# Fitting a minibinder around a phenylalanine on a DUF2147 protein

A phenylalanine stood at the centre of this site, with lysines and a tyrosine on one side and an arginine on the other. It belonged to the target, a DUF2147 domain-containing protein from an unclassified Flavobacterium, and the binder facing it was a helical miniprotein of 72 residues. Every structure and binding effect here came from computer prediction, not measurement.

Target sequence: MPALKSCLPALTNNRFKKHNRIPKLHHILNEEAMKTFYLVVFIITTFFVPKQTQNSRDAVLGKWTNEDKTRVVEFVNTGISYNAIIRKAPDESIVGKNQITDIIYSNGIYNGKVNFPKKGKSYPCRLRIKNDGSIELTVKVGFINKSQIWTRIK

Starting binder: SVEEVLEMLYPLAAVLGKEESADAFENYLKNKGKSPEAQEKATEAALEVFEDFADELDEETREEVRRALRRQ

Structure prediction before any mutation:
């Protein structure tokens, strides 16, 4: 009487039928597939989107070179602002001095003072990080806006 | 005046990384003598240095700088 157990070997056949056929591709996108798809999209969205928006201010940090690659500056955090320190220049006497000081981020724009180190003079300037990841540094002289593109190095 | 020209050039030179050119220009202007020939030579040299910066400036800006240089 206990010897009438059902055959267990038949259970091993299930893996063959689900894998190779795509006769009902439209039916594969049923309720379970849609739920799984939404869960994956939700996870990806929650993991990637918030991080992209949180670090824009600190994206300026690090080393950057000018258009003809004769100058390297390094942006550093000073606590309440950023400075850009000259790391390479044709005139070695200004290396280690600040190219830009008092850089404050607000609403996608950095405002600071670009320095002429040997004269001890500084002038208002603006920076923004463009969509391609470069810095556009702008100074206004009278009615004129003059810009220079800096690209990240390292 | 020379001062007015320098205050326009310094921020441009700082942005472009051409501080040495601005210094050379300043030294030439301050050391040019008083003769009419020296003044004309200094003005011409100043305009030549400015034109090296000018290719990304609009025409109105270029005219303002040229007028300032000619006023000495």
């Amino acid at each position: 009487m206990p010897a009438l157990k059902s055959c267990l070997p038949a259970l091993t056949n299930n893996r063959f039928k689900k894998h190779n056929r795509i006769p009902k591709l439209h039916h594969i996108l049923n309720e379970e597939a849609m739920k799984t798809f939404y869960l994956v999209v939700f996870i990806i969205t929650t993991f990637f989107v918030p991080k992209q928006t949180q670090n824009s201010r600190d994206a300026v940090l690090g080393k950057w070179t000018n258009e003809d690659k004769t100058r390297v500056v390094e942006f550093v955090n000073t606590g309440i602002s950023y400075n850009a320190i000259i790391r390479k220049a044709p005139d070695e006497s200004i290396v280690g001095k600040n190219q830009i000081t008092d850089i404050i981020y607000s609403n996608g724009i950095y405002n600071g003072k670009v320095n002429f180190p040997k004269k001890g003079k500084s002038y208002p300037c603006r920076l923004r990080i463009k969509n391609d990841g470069s810095i556009e540094l702008t100074v206004k002289v009278g009615f004129i806006n003059k810009s220079q593109i800096w690209t990240r190095i390292k | 005046s020379v001062e007015e020209v320098l205050e326009m050039l310094y921020p441009l030179a700082a942005v472009l990384g051409k501080e040495e050119s601005a210094d050379a220009f300043e030294n030439y202007l301050k050391n040019k003598g008083k003769s009419p020939e020296a003044q004309e030579k200094a003005t011409e040299a100043a305009l030549e240095v400015f034109e090296d910066f000018a290719d990304e400036l609009d025409e109105e800006t270029r005219e303002e700088v040229r007028r300032a240089l000619r006023r000495q």

The binder's first helix lay across the target's strands, reaching that phenylalanine, Phe116, along with Tyr123, Val139 and Val141. Its second helix met the target's Arg71, and its third met Lys146. A script chose substitutions in the binder, and each mutant was compared with the parent, meaning the best design up to that point.

## Helix 1 and the nonpolar strands

What changing leucine 12 to lysine did, basically, was reduce predicted binding sharply. Leu12 had rested against the target's Val141 and Lys146, whereas the mutant could not be placed reliably. A positive charge between a valine and another lysine was probably a poor trade for a nonpolar contact.

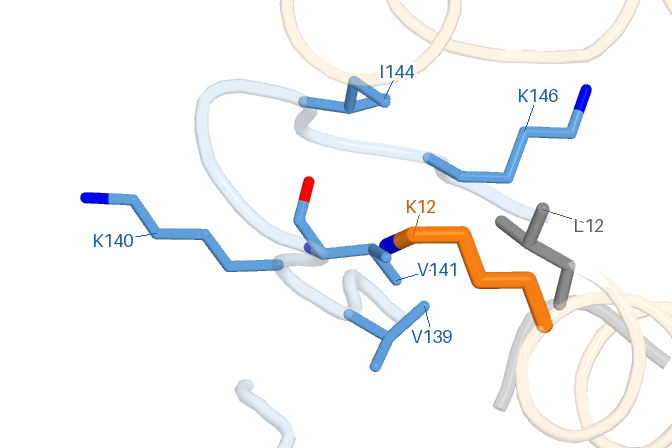
Leucine 12 to lysine, overlaid on the parent's pose near target Val141 and Lys146, with the old side chain gray, the new one orange and target residues blue. Here and below, any dashes link polar atoms that lie close in one sampled model; the description keeps to bonds found in a majority of the models.

In simulations of the complex, a mutant combining valine 15 to aspartate with glutamate 20 to isoleucine was predicted to bind far less favorably than the parent. It found no convincing position. Val15 had touched the target's Leu137 and Val139, while Glu20 had sat near the like-charged Asp91. Removing that repulsion should have helped, so burying an aspartate was the likelier problem.

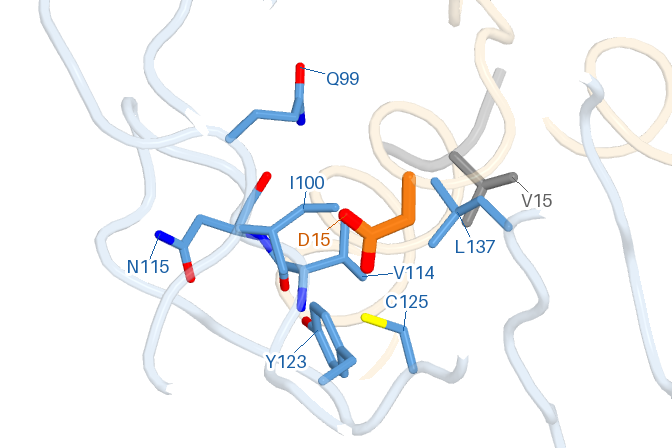
Valine 15 to aspartate, overlaid on the parent's pose near target Val114, Tyr123 and Leu137.

Given alanine 14 to glycine, predicted binding rose. Ala14 had only grazed the target's Gln99, Val114 and Asn115, and Gly14 just brushed Arg71 and Phe116, so these contacts did not explain the gain. Losing the methyl group may have let the helix settle differently. This mutant became the parent.

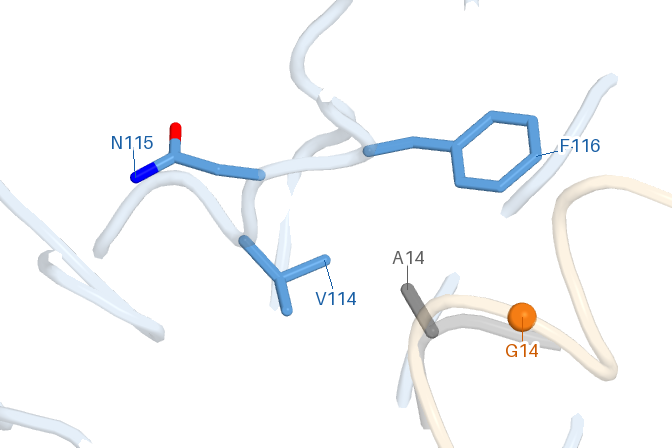
Alanine 14 to glycine beside target Val114, Asn115 and Phe116.

With methionine 8 to histidine and glutamate 19 to glycine, computed binding worsened greatly. Met8 had lain along the target's Val141, Gly142, Phe143 and Ile144, and Glu19 had formed a salt bridge with Arg71 while touching Pro90. The mutant had no dependable pose. Losing either the flexible nonpolar chain or the charge pair could have been responsible.

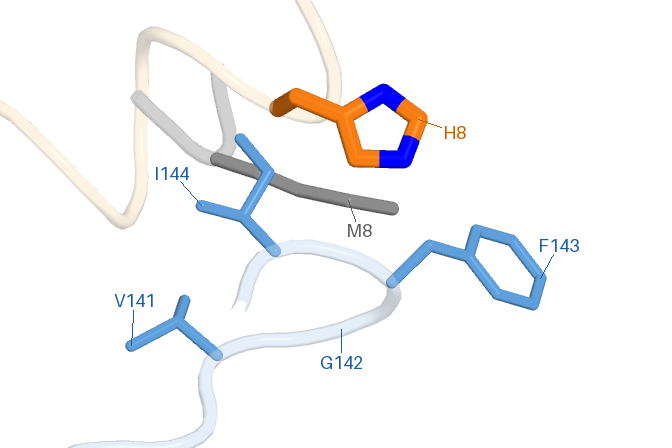
Methionine 8 to histidine beside target Val141, Gly142, Phe143 and Ile144.

Returning glycine 14 to alanine while changing valine 15 to asparagine cut predicted binding heavily. No trustworthy complex emerged. In this parent, Val15 had nestled among the target's Val114, Phe116 and Val139. Since the starting design had docked with Ala14, suspicion fell mainly on the asparagine, whose amide would have struggled to find hydrogen bonds there.

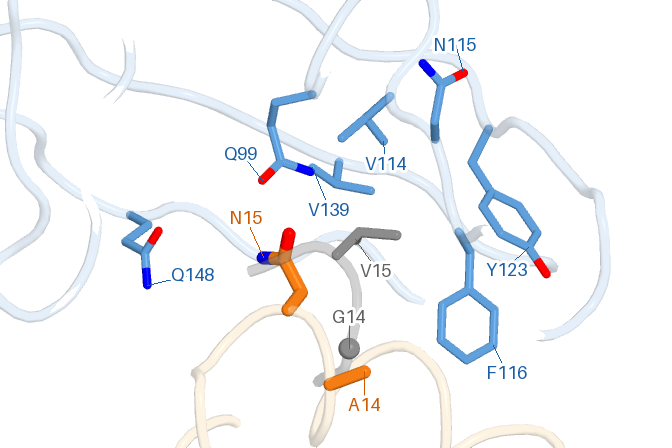
Valine 15 to asparagine and glycine 14 to alanine, overlaid on the parent's pose near target Val114, Phe116 and Val139.

In the modelled complex, methionine 8 to glutamate plus leucine 12 to isoleucine bound much less favorably than the parent. Glu8 hardly reached the target stretch from Val141 to Ile144 that methionine had covered. Ile12 kept Val141 and Lys146 but exchanged Val139 for Ile144. Both a charge on a greasy surface and a differently branched side chain could have loosened the fit.

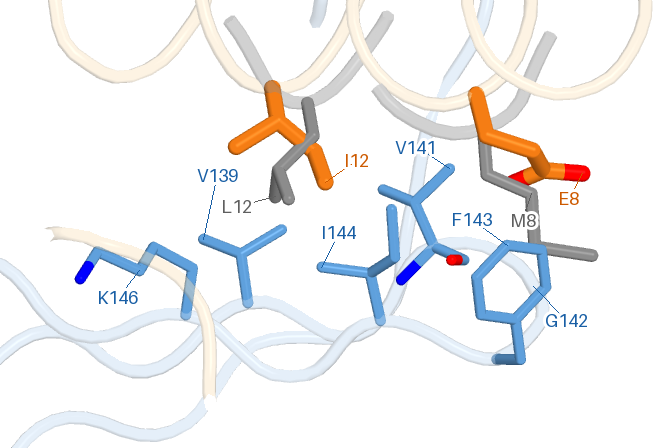
Methionine 8 to glutamate and leucine 12 to isoleucine near target Val139, Val141, Phe143 and Ile144.

## Phe116 and its charged surroundings

Given tyrosine 10 to phenylalanine and glutamate 19 to arginine, predicted binding dropped steeply. The mutant's placement was uncertain. Tyr10 had leaned on the target's Phe116 and Lys119, and phenylalanine removed only its hydroxyl. Arg19 put a positive charge where Glu19 had paired with the target's Arg71, plausibly turning attraction into repulsion, though the two effects were not separated.

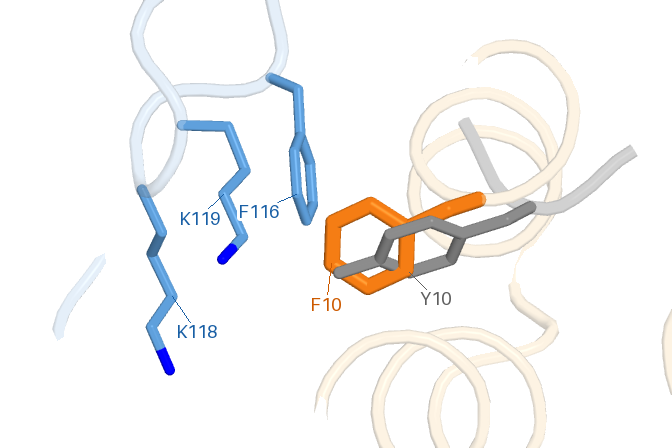
Tyrosine 10 to phenylalanine beside target Phe116, Lys118 and Lys119.

Computed binding with valine 15 to glutamate and glutamate 56 to serine worsened markedly. Again the binder had no reliable pose. The first substitution brought a charge to the target's Val114, Phe116 and Val139, and the second removed the acid that had paired with Lys146. All three polar replacements for Val15 had fared badly, although each came with a second substitution.

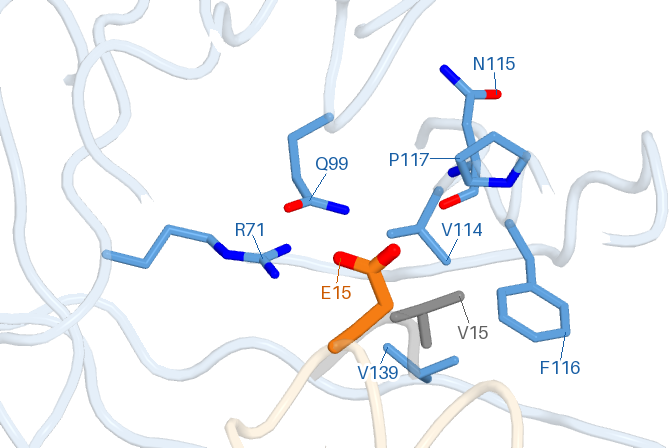
Valine 15 to glutamate, overlaid on the parent's pose near target Val114, Phe116 and Val139.

What proline 11 to aspartate and aspartate 58 to proline did together was boost predicted binding. Asp11 kept proline's contacts with the target's Phe116 and Tyr123, and added salt bridges to Lys119 and Lys121 and a hydrogen bond to Tyr123. Here an acid had partners waiting.

In the loop after helix 3, Asp58 had made no lasting contact, but Pro58 settled against the target's Phe143, as did the binder's Leu57. Either end of the interface could have supplied the gain, and both substitutions were carried forward.

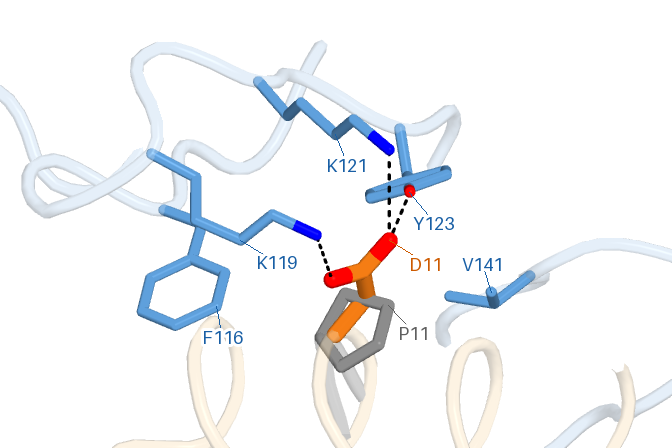
Proline 11 to aspartate among target Phe116, Lys119, Lys121 and Tyr123.

In simulations, the mutant with leucine 9 to valine and tyrosine 10 to histidine was expected to bind far less favorably than the new parent. The shorter Val9 scarcely reached the target's Ile144, which leucine had contacted, and His10 kept Phe116 but lost Lys119. The binder's Val15 also came away from Val139. The smaller side chains seemed to fill this surface less well.

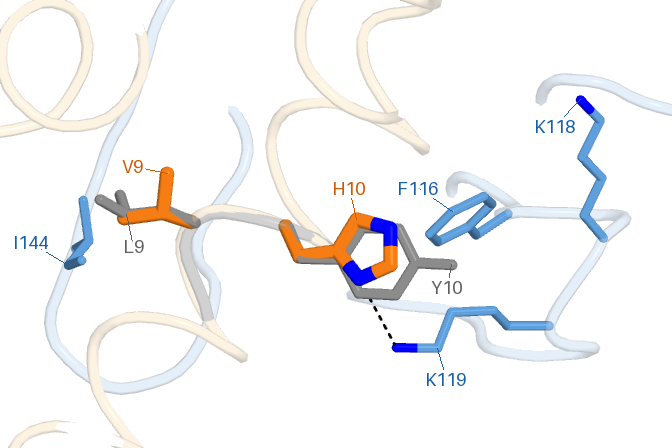
Leucine 9 to valine and tyrosine 10 to histidine with target Phe116, Lys119 and Ile144.

Given leucine 12 to glutamate and proline 58 to tyrosine, predicted binding fell a long way. No credible pose remained. Leu12 had touched the target's Val139, Val141 and Lys146, and Pro58 had touched Phe143. With the earlier lysine result, this suggested that the valines suited neither charge at position 12, though the bulky tyrosine may have contributed.

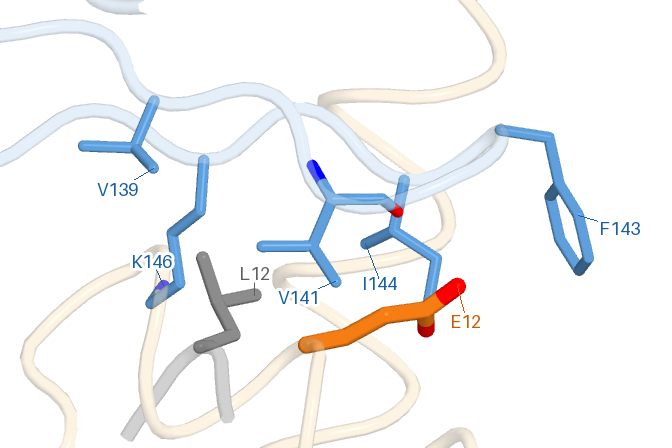
Leucine 12 to glutamate, overlaid on the parent's pose near target Val139, Val141 and Lys146.

Modelled binding with tyrosine 10 to phenylalanine and glutamate 19 to tyrosine worsened severely. Neither new ring held a consistent contact. Position 10 lost the target's Phe116 and Lys119, and position 19 lost Pro90 and the Arg71 salt bridge. New charge pairs, from the binder's Glu7 to Lys121 and its Asp55 to Lys146, apparently could not compensate.

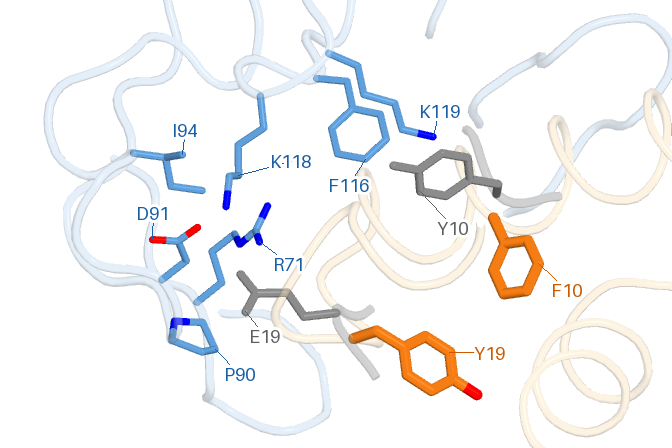
Glutamate 19 to tyrosine and tyrosine 10 to phenylalanine with target Arg71, Pro90, Phe116 and Lys119.

## Facing Arg71 and Lys146

Changing glutamate 19 to aspartate and glutamate 56 to aspartate boosted predicted binding. Asp19 kept the salt bridge to the target's Arg71 while giving up Pro90, and Asp56 retained both the contact and the charge pair with Lys146. Neither residue gained a partner, so the reason was unclear; shorter acids may lose less freedom on binding. Both passed into the next parent.

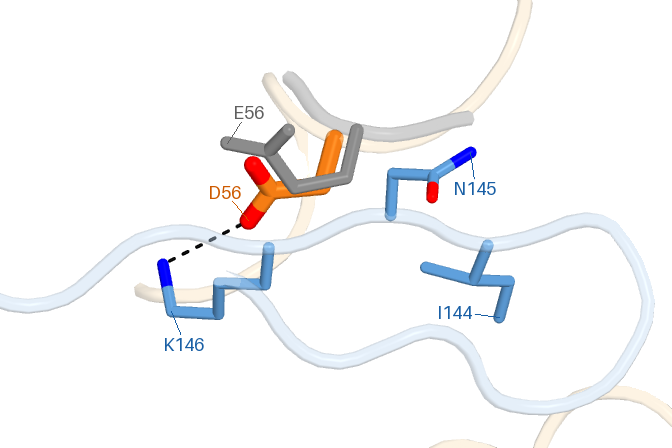
Glutamate 56 to aspartate beside target Ile144, Asn145 and Lys146.

In the simulated complex, the mutant with tyrosine 10 to lysine and aspartate 56 to glutamate was predicted to bind less favorably than the parent. Glu56 still paired with the target's Lys146. Lys10, however, gave up tyrosine's contacts with Phe116 and Lys119 and sat near the like-charged Lys121, while the binder's Asp11 lost its bridge to Lys119. That pointed toward the lysine, although lengthening residue 56 may also have mattered.

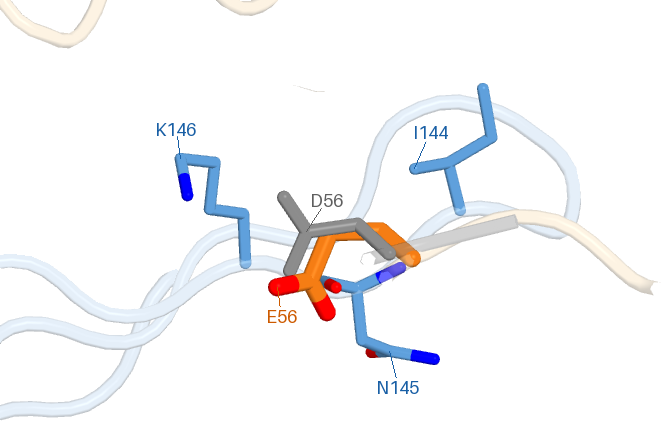
Aspartate 56 to glutamate beside target Ile144, Asn145 and Lys146.

## The turn after helix 1 and the lysine rim

Given leucine 16 to glutamate, predicted binding dropped sharply. Leu16 had lain against the target's Lys146 and Gln148, with backbone hydrogen bonds to Asn66 and Gln148. Glu16 gained a salt bridge to Lys146 but lost the bond to Gln148. Farther along, the binder's Leu9 left Ile144 and its Tyr10 left Phe116. The new charge pair seemed to come at the expense of the whole helix's fit.

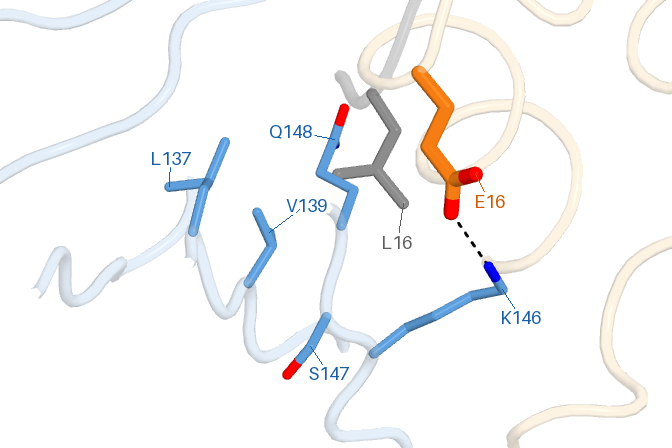
Leucine 16 to glutamate near target Leu137, Val139, Lys146 and Gln148.

Computed binding with leucine 16 to aspartate also worsened greatly. Asp16 kept both backbone hydrogen bonds but no longer touched the target's Lys146, and the same Leu9 and Tyr10 contacts disappeared. Both acids also cost the binder's Val15 its backbone bond to Gln99. Together they suggested that leucine's nonpolar bulk helped seat helix 1.

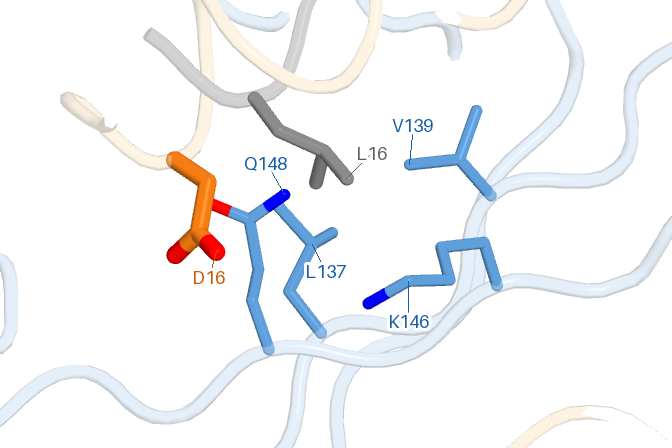
Leucine 16 to aspartate near target Leu137, Val139, Lys146 and Gln148.

What glutamate 26 to alanine did, basically, was leave predicted binding about where it was. Glu26, on helix 2, had formed a salt bridge with the target's Lys118, and alanine made no persistent contact. A charge pair at the rim may be worth little when water can satisfy both partners. The parent kept Glu26.

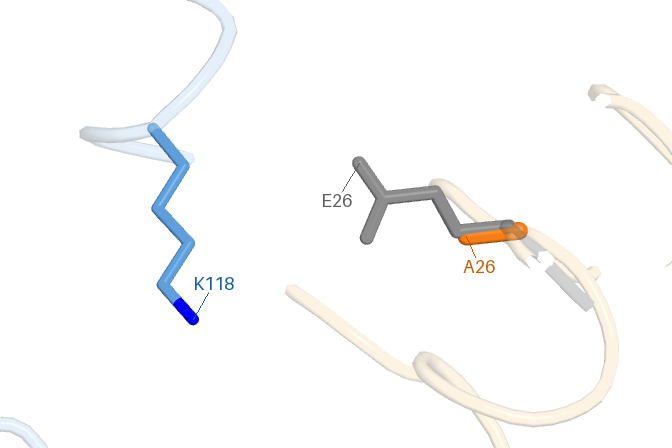
Glutamate 26 to alanine opposite target Lys118.

In simulations, the glycine 17 to tryptophan mutant was predicted to bind less favorably than the parent. Gly17, in the loop after helix 1, had made backbone hydrogen bonds to the target's Asn66 and Thr70. Trp17 instead touched Asn66, Arg71, Val73, Gln99 and Trp150 and hydrogen-bonded to Gln99. But glycine's bonds vanished, as did the one from the binder's Leu16 to Asn66. The large ring probably displaced a closely fitted turn.

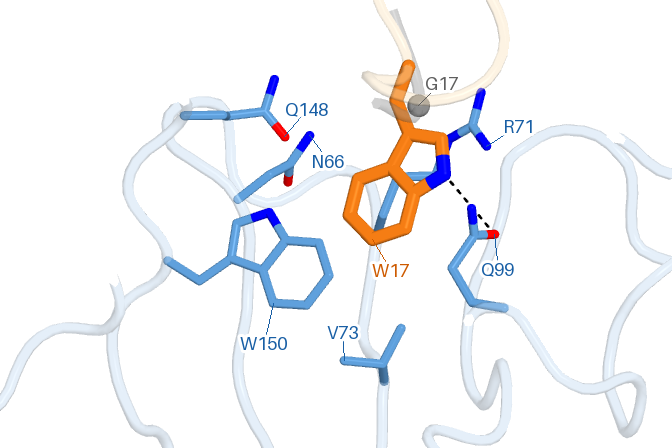
Glycine 17 to tryptophan among target Asn66, Arg71, Val73, Gln99 and Trp150.

Given tyrosine 10 to histidine and glutamate 26 to threonine, predicted binding dropped. His10 still reached the target's Phe116 and Lys119, Thr26 lost Lys118, and the binder's Leu16 and Gly17 lost their backbone bonds to Asn66. Because alanine had been tolerated at 26, histidine was the likelier cause, although threonine's poorer fit in helices could have contributed.

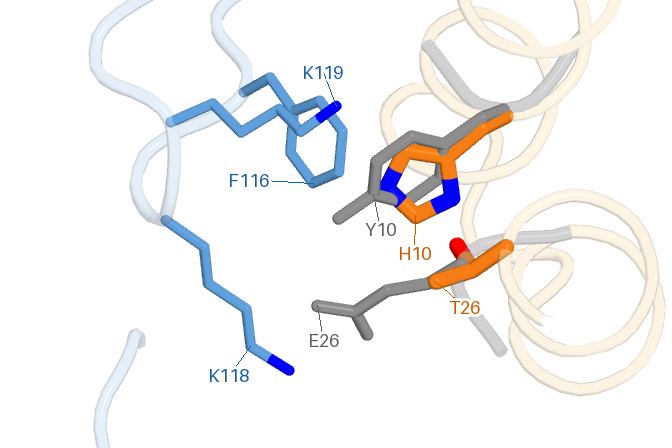
Tyrosine 10 to histidine and glutamate 26 to threonine with target Phe116, Lys118 and Lys119.

## The whole interface

The best design overall carried alanine 14 to glycine, proline 11 to aspartate, aspartate 58 to proline, glutamate 19 to aspartate and glutamate 56 to aspartate. It was predicted to bind far better than the start, with a confidently modelled interface.

Final binder: SVEEVLEMLYDLAGVLGKDESADAFENYLKNKGKSPEAQEKATEAALEVFEDFADDLPEETREEVRRALRRQ

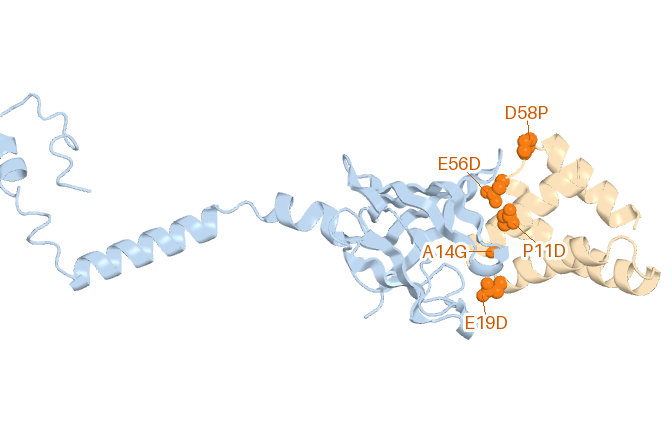
The final complex, with the target pale blue, the binder pale orange and side chains that differ from the start shown as orange spheres.

The predictions favored a largely nonpolar face on the binder's first helix: Met8 and Leu9 toward the target's Ile144, Leu12 on Val139 and Val141, Val15 among Val114, Phe116 and Val139, and Leu16 against Lys146 and Gln148. They also favored Tyr10 beside Phe116 and glycine at 14 and 17. The evidence was cleanest at 12, 14, 16 and 17, which were each changed alone.

Around that face, the models preferred short acids opposite the target's positive charges: Asp11 for Lys119 and Lys121, Asp19 for Arg71 and Asp56 for Lys146. Pro58 added contact with the target's Phe143, while the binder's Glu26 appeared dispensable. The things to avoid, by these predictions, were charged or polar side chains at 8, 12, 15 and 16, a positive charge at 10, loss of the acid at 19, and bulk at 17 that disturbed the turn's backbone hydrogen bonds.